A helix-borne phenylalanine marked the site on the bacterial CMP-N,N'-diacetyllegionaminic acid synthase where a 121-residue nanobody was modeled. The effect of every mutation was inferred from a predicted complex, so structures and outcomes alike were computed rather than measured.

Target sequence: MNILFTLCGRAGSKGVKGKNARDFLDVPLVWYSMANIFLYMEKYAGNDDIKIVLNTDSEPLMNLVSRVKEVPVTIIHREESLAGDKVPKVAVILDNLNKAEESFAQKFDMVVDLDITSPLRTVQDVKNAIDRKKQRNDVDVVYSVAPSRRNPYFNMVKEENGFFCKAIPSNFTTRQEAPVFYDMNASIYAYSPDALRNKEHSTFFNSGCDAVVMADTGILDIDSEEDYELMQVIAKYLFENNEAFKESFIKANSWK

Starting nanobody: QVQLVESGGGLVQAGGSLRLSCAASGFDFRYYAMYWYRQAPGKEREWVAAISSNGGDTRYADSVKGRFTISRDNAKNTVYLQMNSLKPEDTAVYYCNVITGIIGSRRLSYWGQGTQVTVSA

In silico complex, binder last:
């Protein structure tokens, strides 16, 4: 099976200045995702053909990725038309796919995007997403989720007309009557190449989706300076107390 | 340093065959696709053939389909171009190429020095 891994990052970002090129516990943030790819290739890839691209307009990010010799990453300089805040990430993923198929002179059977700003991911999480997508060849994407602490029938509320009310009204009297909910954590997306080419990007995730469950790490991605600081506290705990998370950190840190 | 060295060119009569070789060094040959291009006198360099890193996919320009075969030996870090049923219009310098990155639509690549193929009528 031909698998394309994608790493996407832009120089300009909301909330956290230059976050894609920053350190996370004294290791470049992007190296955590690269460690997941390295460990996947080492342990689980088998006979699969793996290619890896970075799509970015950030020279600092290009330099950081290029320092890692063990993970051969082809750099795609992001086109100006794809660098804007309103560009769907799926459009960037499709650009990566098209350019990678041309550059490597091969087709890909799966595109796996790892979010640079979601460093709390294990290689088992990557394996689970890929394996599920192989099993679910009928879906357009398999993405990662965490169990939700919130439920729109019980403990999510909205403000409406000067009052607060439940996000979804119901007659449920117990939590067990309501459906189970999950948070998309933006960490892993395993795409069908045909879906990327043929499906409407603005509604891509409205149908044809399956999911794999990851640990709830509290803060699921980095959107503010506070998230950045708090996620490092959480990460330090996980790296000290969980061997699967520790493995990813040790590998990423070894590239210093 | 990336280095690509072509060999196997020469003079051949129309209908004949040649096999070009390109020895590669200075990069992870097994990771990258390999390309053949050619440039006839007074013309722009044109793409001829491509082969994926594991050899599973091959692609050819329409002008050479069915006559040329690209192959590779990853143990020897070498890519080949078997050229059969040669025509005078195949006369060109043949170049081996690898693409290592992309800027917008422009490719970051390395080239060999080329090998001359001359096909006489």
């Amino acid at each position: 099976m031909n698998i394309l891994f994608t790493l996407c990052g832009r120089a300009g970002s909301k909330g956290v200045k230059g976050k894609n090129a920053r350190d996370f516990l004294d290791v470049p943030l992007v190296w955590y995702s690269m460690a997941n790819i390295f460990l996947y290739m080492e342990k689980y890839a088998g006979n699969d053909d793996i290619k890896i691209v970075l799509n970015t307009d950030s020279e600092p990010l290009m330099n950081l990725v290029s320092r890692v010799k063990e993970v051969p990453v082809t750099i795609i300089h992001r086109e100006e038309s794809l660098a804007g805040d309103k560009v769907p990430k799926v459009a960037v993923i499709l650009d990566n796919l098209n350019k990678a198929e041309e550059s490597f002179a091969q087709k890909f059977d799966m595109v796996v995007d790892l979010d640079i700003t979601s460093p709390l991911r294990t290689v088992q999480d990557v394996k689970n997403a890929i394996d599920r997508k192989k099993q679910r060849n009928d879906v357009d994407v398999v993405y990662s989720v965490a169990p939700s602490r919130r439920n729109p029938y019980f403990n999510m509320v909205k403000e409406e007309n000067g009052f607060f009310c439940k996000a979804i009204p119901s007659n449920f009297t117990t939590r067990q009557e309501a459906p189970v909910f999950y948070d998309m954590n933006a960490s892993i997306y395993a795409y069908s190449p045909d879906a990327l080419r043929n499906k409407e990007h603005s509604t891509f995730f409205n149908s044809g989706c399956d999911a794999v469950v990851m640990a709830d790490t509290g803060i699921l991605d980095i959107d503010s300076e506070e998230d950045y600081e708090l996620m490092q506290v959480i990460a330090k705990y996980l790296f000290e107390n969980n061997e699967a998370f520790k493995e990813s950190f040790i590998k990423a840190n070894s590239w210093k | 340093q990336v280095q690509l060295v072509e060999s196997g060119g020469g003079l051949v009569q129309a209908g004949g065959s040649l096999r070009l070789s390109c020895a590669a060094s200075g990069f992870d040959f097994r990771y990258y696709a390999m390309y053949w291009y050619r440039q006839a006198p007074g013309k722009e360099r044109e793409w001829v053939a491509a082969i994926s890193s594991n050899g599973g996919d091959t692609r050819y320009a329409d002008s050479v389909k069915g006559r040329f075969t690209i192959s590779r030996d990853n143990a020897k870090n070498t890519v080949y171009l078997q050229m059969n049923s040669l025509k005078p219009e195949d006369t060109a310098v043949y170049y081996c190429n690898v693409i290592t990155g992309i800027i917008g639509s422009r490719r970051l690549s390395y080239w060999g020095q080329g090998t001359q193929v001359t096909v006489s009528a």

Numbering is sequential along each chain, and residues belong to the nanobody unless assigned to the target. The phenylalanine, target F104, lay against Y31 and A33 of CDR1. CDR2 reached target K51 and the loop after the helix, while CDR3 met both the helix and the target strand running from T74 to H77. Each mutant was made from, and compared with, the best design so far, termed the reference.

The modeled complex suggested that D28I+T100L tightened binding relative to the starting design. In CDR1, D28 had made no lasting contact, whereas I28 rested against target P72, a nonpolar ring suited to an aliphatic partner. In CDR3, L100 only grazed target T74 and I75, as threonine had. The proline contact offered a plausible explanation, although neither mutation was tested alone. This mutant became the reference.

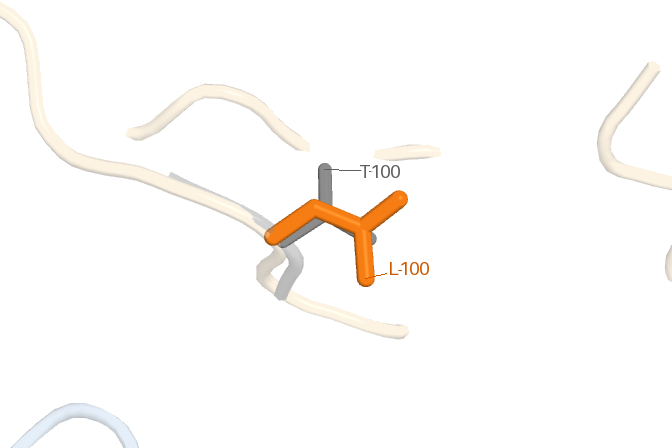
T100L, with no target residue close enough to be drawn; close-ups show the old side chain in gray, the new one in orange and target residues in blue. The close-ups each come from a single predicted structure, whose polar contacts are dashed; the text follows the consensus of the predictions, so the two can differ.

For A33M+L100Q, the predicted advantage lay heavily with the reference. The mutant could not be placed reliably on the target. A33 had sat against target F104, where a long methionine may not have fitted, but the polar glutamine at position 100 could also have contributed.

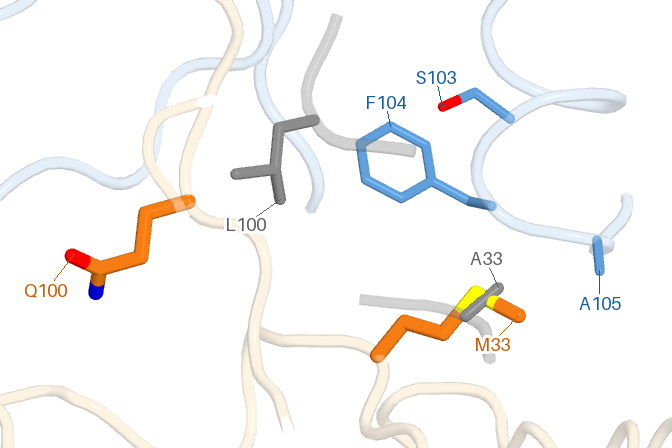
A33M+L100Q, shown with target S103, F104 and A105.

The Y31E+S53I mutant's engagement with the target likely faded sharply, and no dependable binding mode emerged. Y31 had lain against target K51, P72 and F104 while hydrogen bonding to the backbone of target I52 and P72. S53, in CDR2, had hydrogen bonded to target K51. Glutamate lacks the aromatic ring and isoleucine the hydroxyl, so either mutation could have undermined this patch.

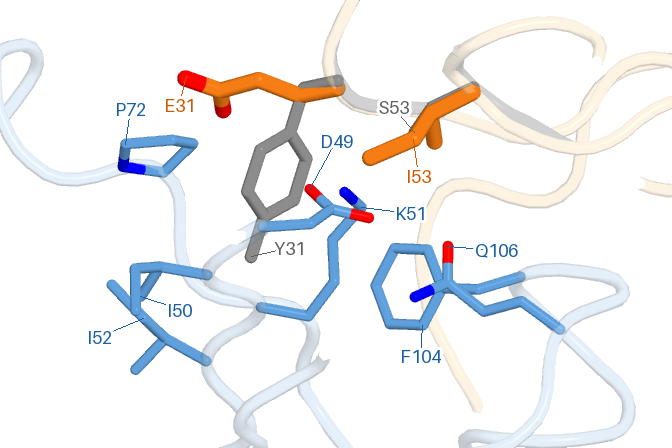
Y31E+S53I laid onto the earlier design's pose, with target K51, I52, P72 and F104 among the residues drawn.

With I28G+N54Q in place, predicted binding fell steeply. Glycine gave up the contact with target P72 and may have made CDR1 more flexible. Q54 in CDR2 only brushed target D49, like the asparagine before it. Farther away, I103 lost its contact with target H77, suggesting a disturbance that spread beyond the mutated loops.

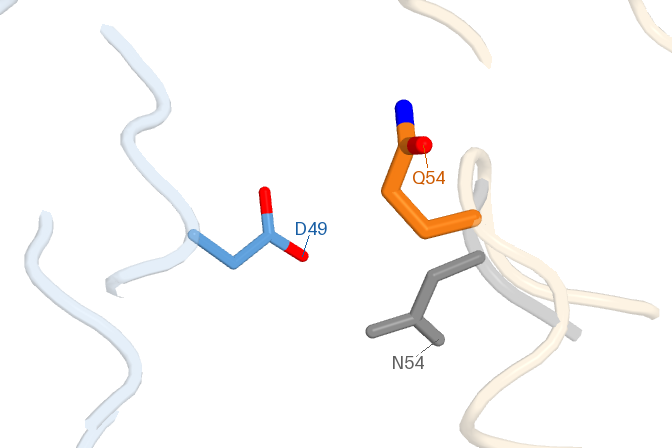
N54Q, shown with target D49.

Much weaker binding was computed for I102S+G104P, which had no well-defined placement. In the reference, the I102 backbone had hydrogen bonded to that of target I75 and H77, with its side chain against target K99. The G104 backbone had bonded to target H77 and K99. Serine offers little packing surface, and proline lacks an amide hydrogen and restricts the chain, so either might have disrupted the pairing of CDR3 with the target strand.

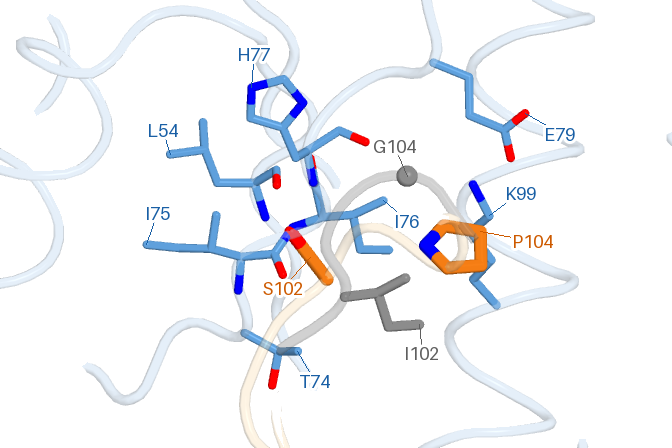
I102S+G104P laid onto the earlier design's pose, with target I75, I76, H77 and K99 among the residues drawn.

The model suggested that S52D+G101E greatly loosened binding. Both original residues had made only glancing contacts. D52 in CDR2 now leaned on target A105, and E101 in CDR3 lay against target I75 and H77, hydrogen bonding to the histidine. R107 also gained packing with target E102. These added contacts did not explain the loss, though burying carboxylates or replacing a flexible glycine may have been costly.

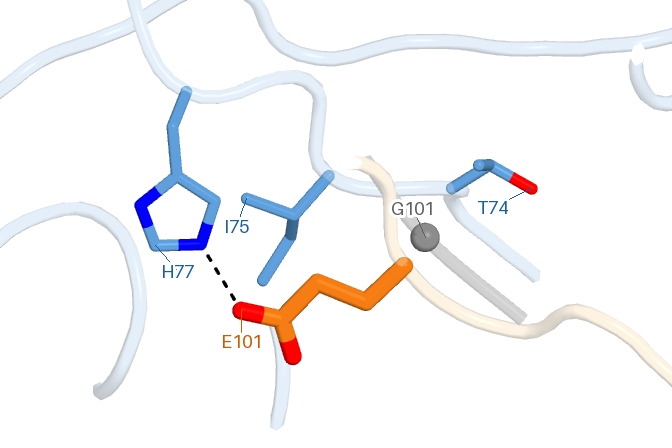
G101E, shown with target T74, I75 and H77.

Between Y35S+N54Q and the reference, the prediction favored the reference. Y35 of CDR1 had hydrogen bonded to the backbone of target E102 and S103 at the end of the helix. Serine kept a hydroxyl but made no persistent contact, presumably being too short. Q54 again stayed at the fringe of target D49, although its share in the loss could not be separated.

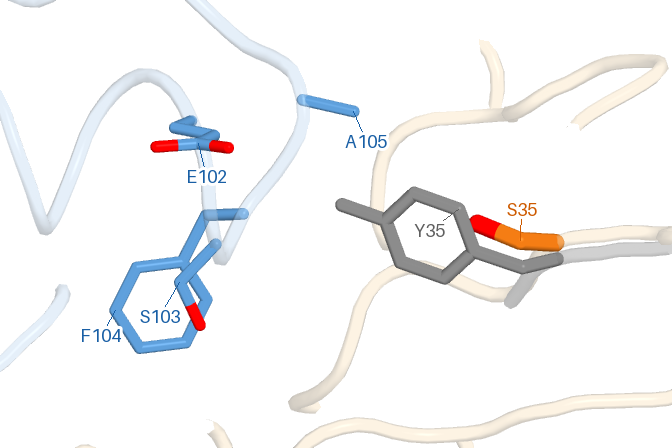
Y35S, shown with target E102, S103, F104 and A105.

Engagement by Y31V+G101L likely declined severely, and the nanobody found no convincing position. Valine could supply neither the reach nor the hydrogen bonding of Y31 near target I52 and P72. Leucine added bulk where glycine had skimmed target T74 and I75, next to the backbone pairing of CDR3. Either change could have been responsible.

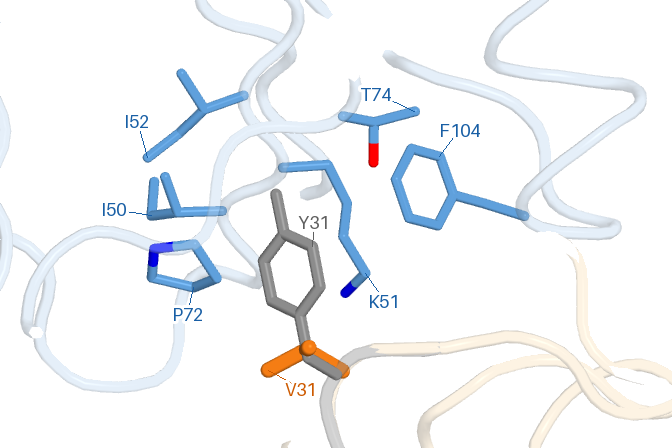
Y31V laid onto the earlier design's pose, with target K51, I52, P72 and F104 among the residues drawn.

With Y31W+L100F in place, computed binding dropped markedly, and the arrangement of the complex was uncertain. Tryptophan is aromatic, but it is wider than tyrosine and holds its hydrogen bond donor elsewhere, so it may have fitted poorly among target K51, P72 and F104. Phenylalanine also enlarged position 100, which had scarcely met the target.

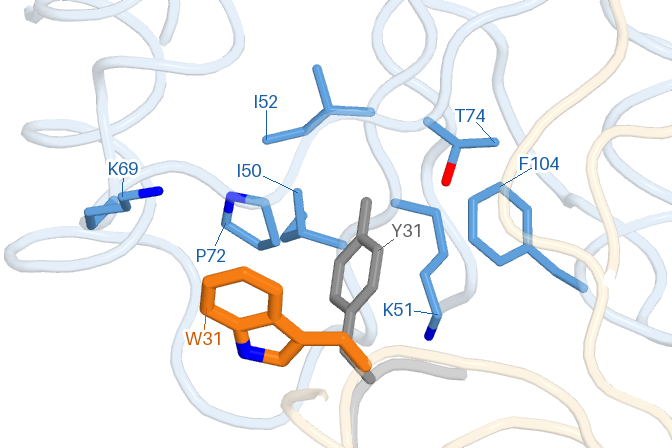
Y31W, with target K51, I52, P72 and F104 among the residues drawn.

Tighter binding was computed for S52N+I103Y. S52 had only skirted target F104, A105 and Q106, whereas N52 settled against A105 and Q106 and hydrogen bonded to the latter. A neutral amide can both donate and accept hydrogen bonds, which suits a glutamine partner. In CDR3, Y103 kept the isoleucine's contact with target H77 and extended it to target I75. Both mutations may have helped, and they were carried into the new reference.

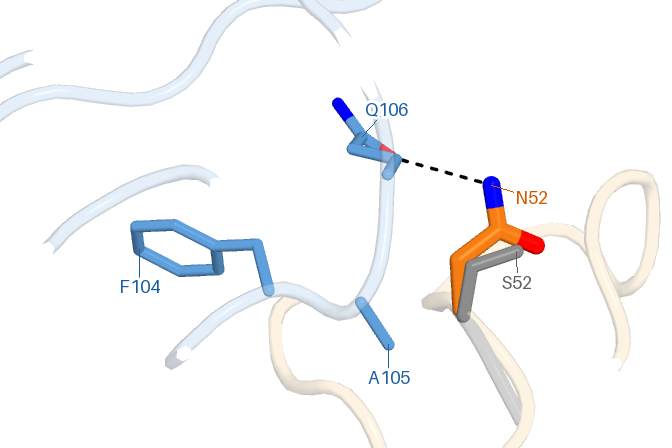
S52N, shown with target F104, A105 and Q106.

The modeled complex suggested that Y35R+S53W left binding essentially unchanged. R35 preserved the tyrosine's hydrogen bonds to the backbone of target E102 and S103, consistent with a need for a long donor there. W53 traded the serine's bond to target K51 for one to target D49 and lay against both residues. Each position appeared to accept a substitute, though opposing effects could have canceled. The reference was retained.

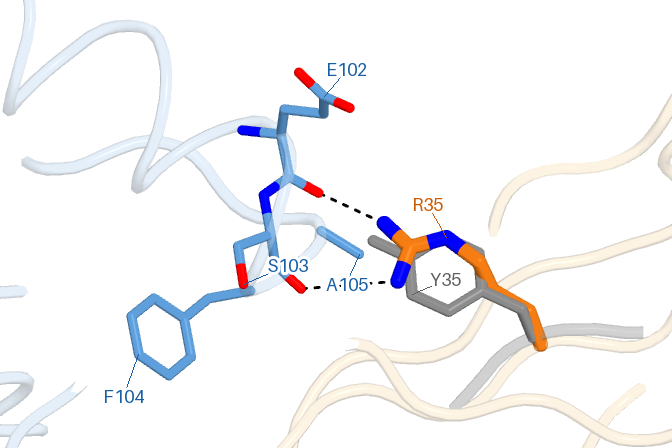
Y35R, shown with target E102, S103, F104 and A105.

Y31D+L100M trailed the reference by a wide margin in predicted binding. D31 touched only target P72, losing the tyrosine's hydrogen bonds and its contacts with target K51 and F104. M100 remained marginal, near target T74. I28 also came away from target P72 and Y32 from target F104, while D57 gained contact with target Q106. The pattern suggested that CDR1 sat less snugly without the tyrosine.

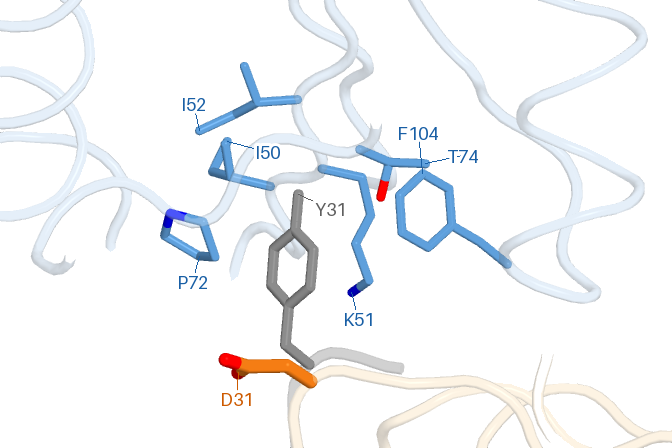
Y31D, with target K51, I52, P72 and F104 among the residues drawn.

The Y31F+R107Q mutant's hold on the target likely weakened greatly. Lacking only the hydroxyl, F31 lost the bonds to the target backbone and kept contact with target P72 alone. In CDR3, neutral Q107 gave up the arginine's salt bridge with target E102. New contacts of I99 with target S103 and of I102 with target I76 evidently did not offset these polar losses.

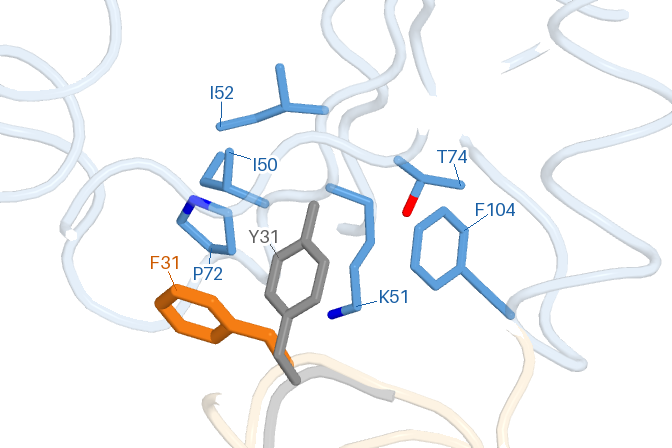
Y31F from Y31F+R107Q, with target K51, I52, P72 and F104 among the residues drawn.

With Y31F+R59K in place, predicted binding fell substantially. F31 was again left with only target P72. In CDR2, lysine conserved the charge of R59 but not its contact with target A105, perhaps for want of the flat guanidinium group. A large loss had thus accompanied Y31F even with R107 intact, which cast suspicion on the missing hydroxyl without isolating it.

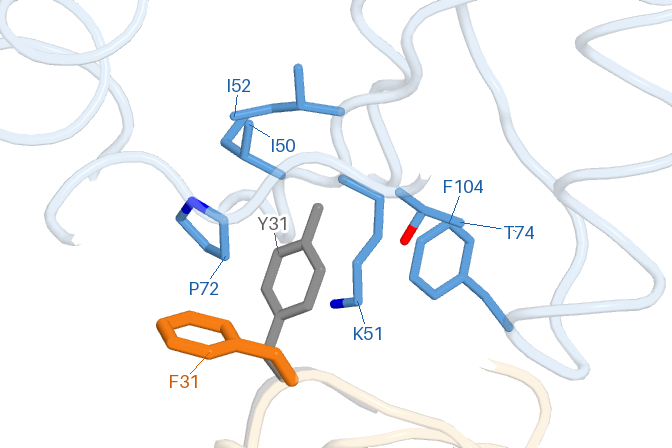
Y31F from Y31F+R59K, with target K51, I52, P72 and F104 among the residues drawn.

Much tighter binding was computed for D57E+I102W. In CDR2, D57 had hovered near the target loop from A105 to K107. One methylene longer, E57 lay against target Q106 and hydrogen bonded to target N2 and the backbone of target K107. W102 preserved the backbone pairing with target I75 and H77 and the contact with target K99, while adding packing with target I76 and E102 and a hydrogen bond to target S103. The indole thus seemed well suited to the space between strand and helix.

Elsewhere, Y32 gained a hydrogen bond to target T74, I99 met target S103, and Y35 met target A105 but lost its bond to target S103. I28 left target P72, so that contact appeared dispensable here. The gain could not be divided between the mutations, and both entered the reference.

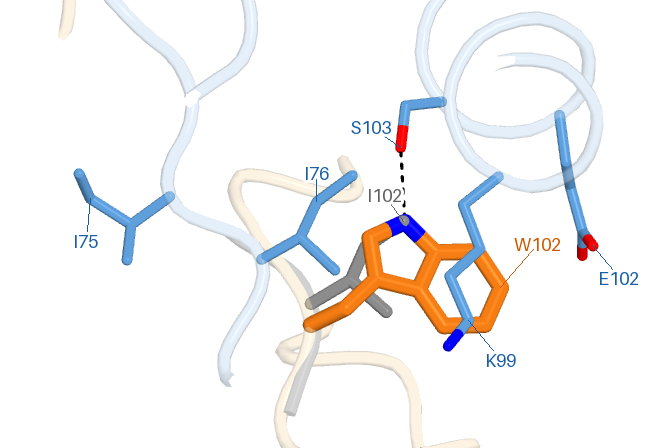
I102W, shown with target I75, I76, K99, E102 and S103.

The model suggested that Y31F+E57H loosened binding. F31 stayed against target K51 and P72 but lost target F104 and the backbone hydrogen bonds. H57 reproduced none of the glutamate's interactions and merely brushed target A105. N52 gained contact with target A105 as Y35 and R59 lost it. The loss of polar contacts at both mutated positions plausibly accounted for the decline, and the reference stood.

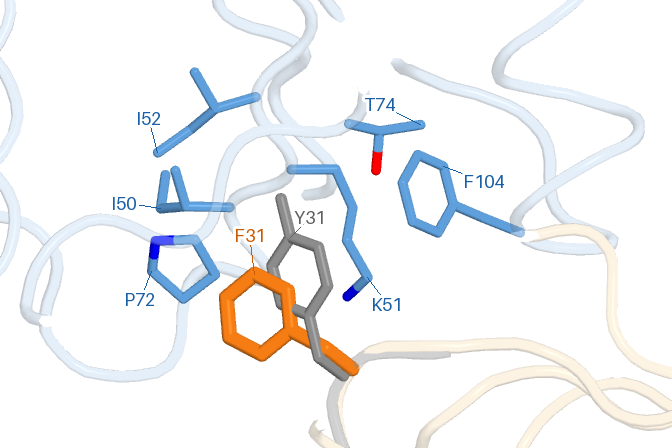
Y31F from Y31F+E57H, with target K51, I52, P72 and F104 among the residues drawn.

The best design overall carried D28I+S52N+D57E+T100L+I102W+I103Y. Its interface was modeled with confidence, and its predicted binding far exceeded that of the starting nanobody.

Final nanobody: QVQLVESGGGLVQAGGSLRLSCAASGFIFRYYAMYWYRQAPGKEREWVAAINSNGGETRYADSVKGRFTISRDNAKNTVYLQMNSLKPEDTAVYYCNVILGWYGSRRLSYWGQGTQVTVSA

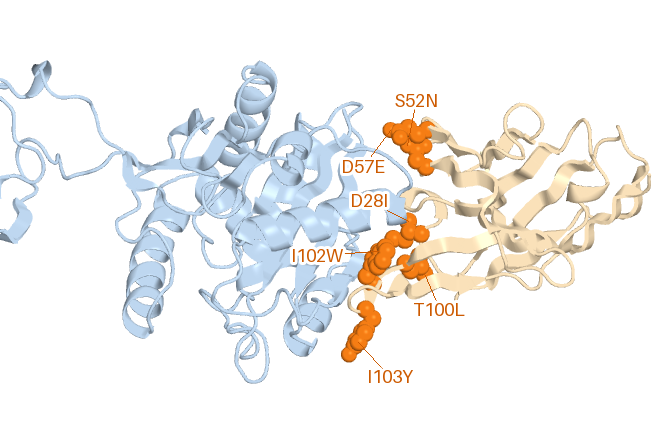
The whole final complex, with the target in pale blue, the nanobody in pale orange and side chains that differ from the start as orange spheres.

Within the limits of paired mutations, the predictions favored a binder anchored by tyrosine at position 31, its ring against target K51, P72 and F104 and its hydroxyl available to the target backbone. They also favored a CDR3 backbone paired with target I75 and H77, with tryptophan at 102 between strand and helix, tyrosine at 103 against target H77, glycine at 104, and arginine at 107 opposite target E102. Around the end of the helix and the following loop, the preferred side chains were a small residue at 33, a long hydrogen bond donor at 35, a neutral amide at 52, glutamate at 57 and arginine at 59. Position 53 appeared to accept serine or tryptophan, and the nonpolar I28 and L100 were retained despite little final contact.

Changes to avoid, because each appeared only in mutants with weaker predicted binding, included any tested replacement of Y31, side chains at G101, proline at 104, serine at 35 or 102, aspartate at 52 and loss of the charge at 107.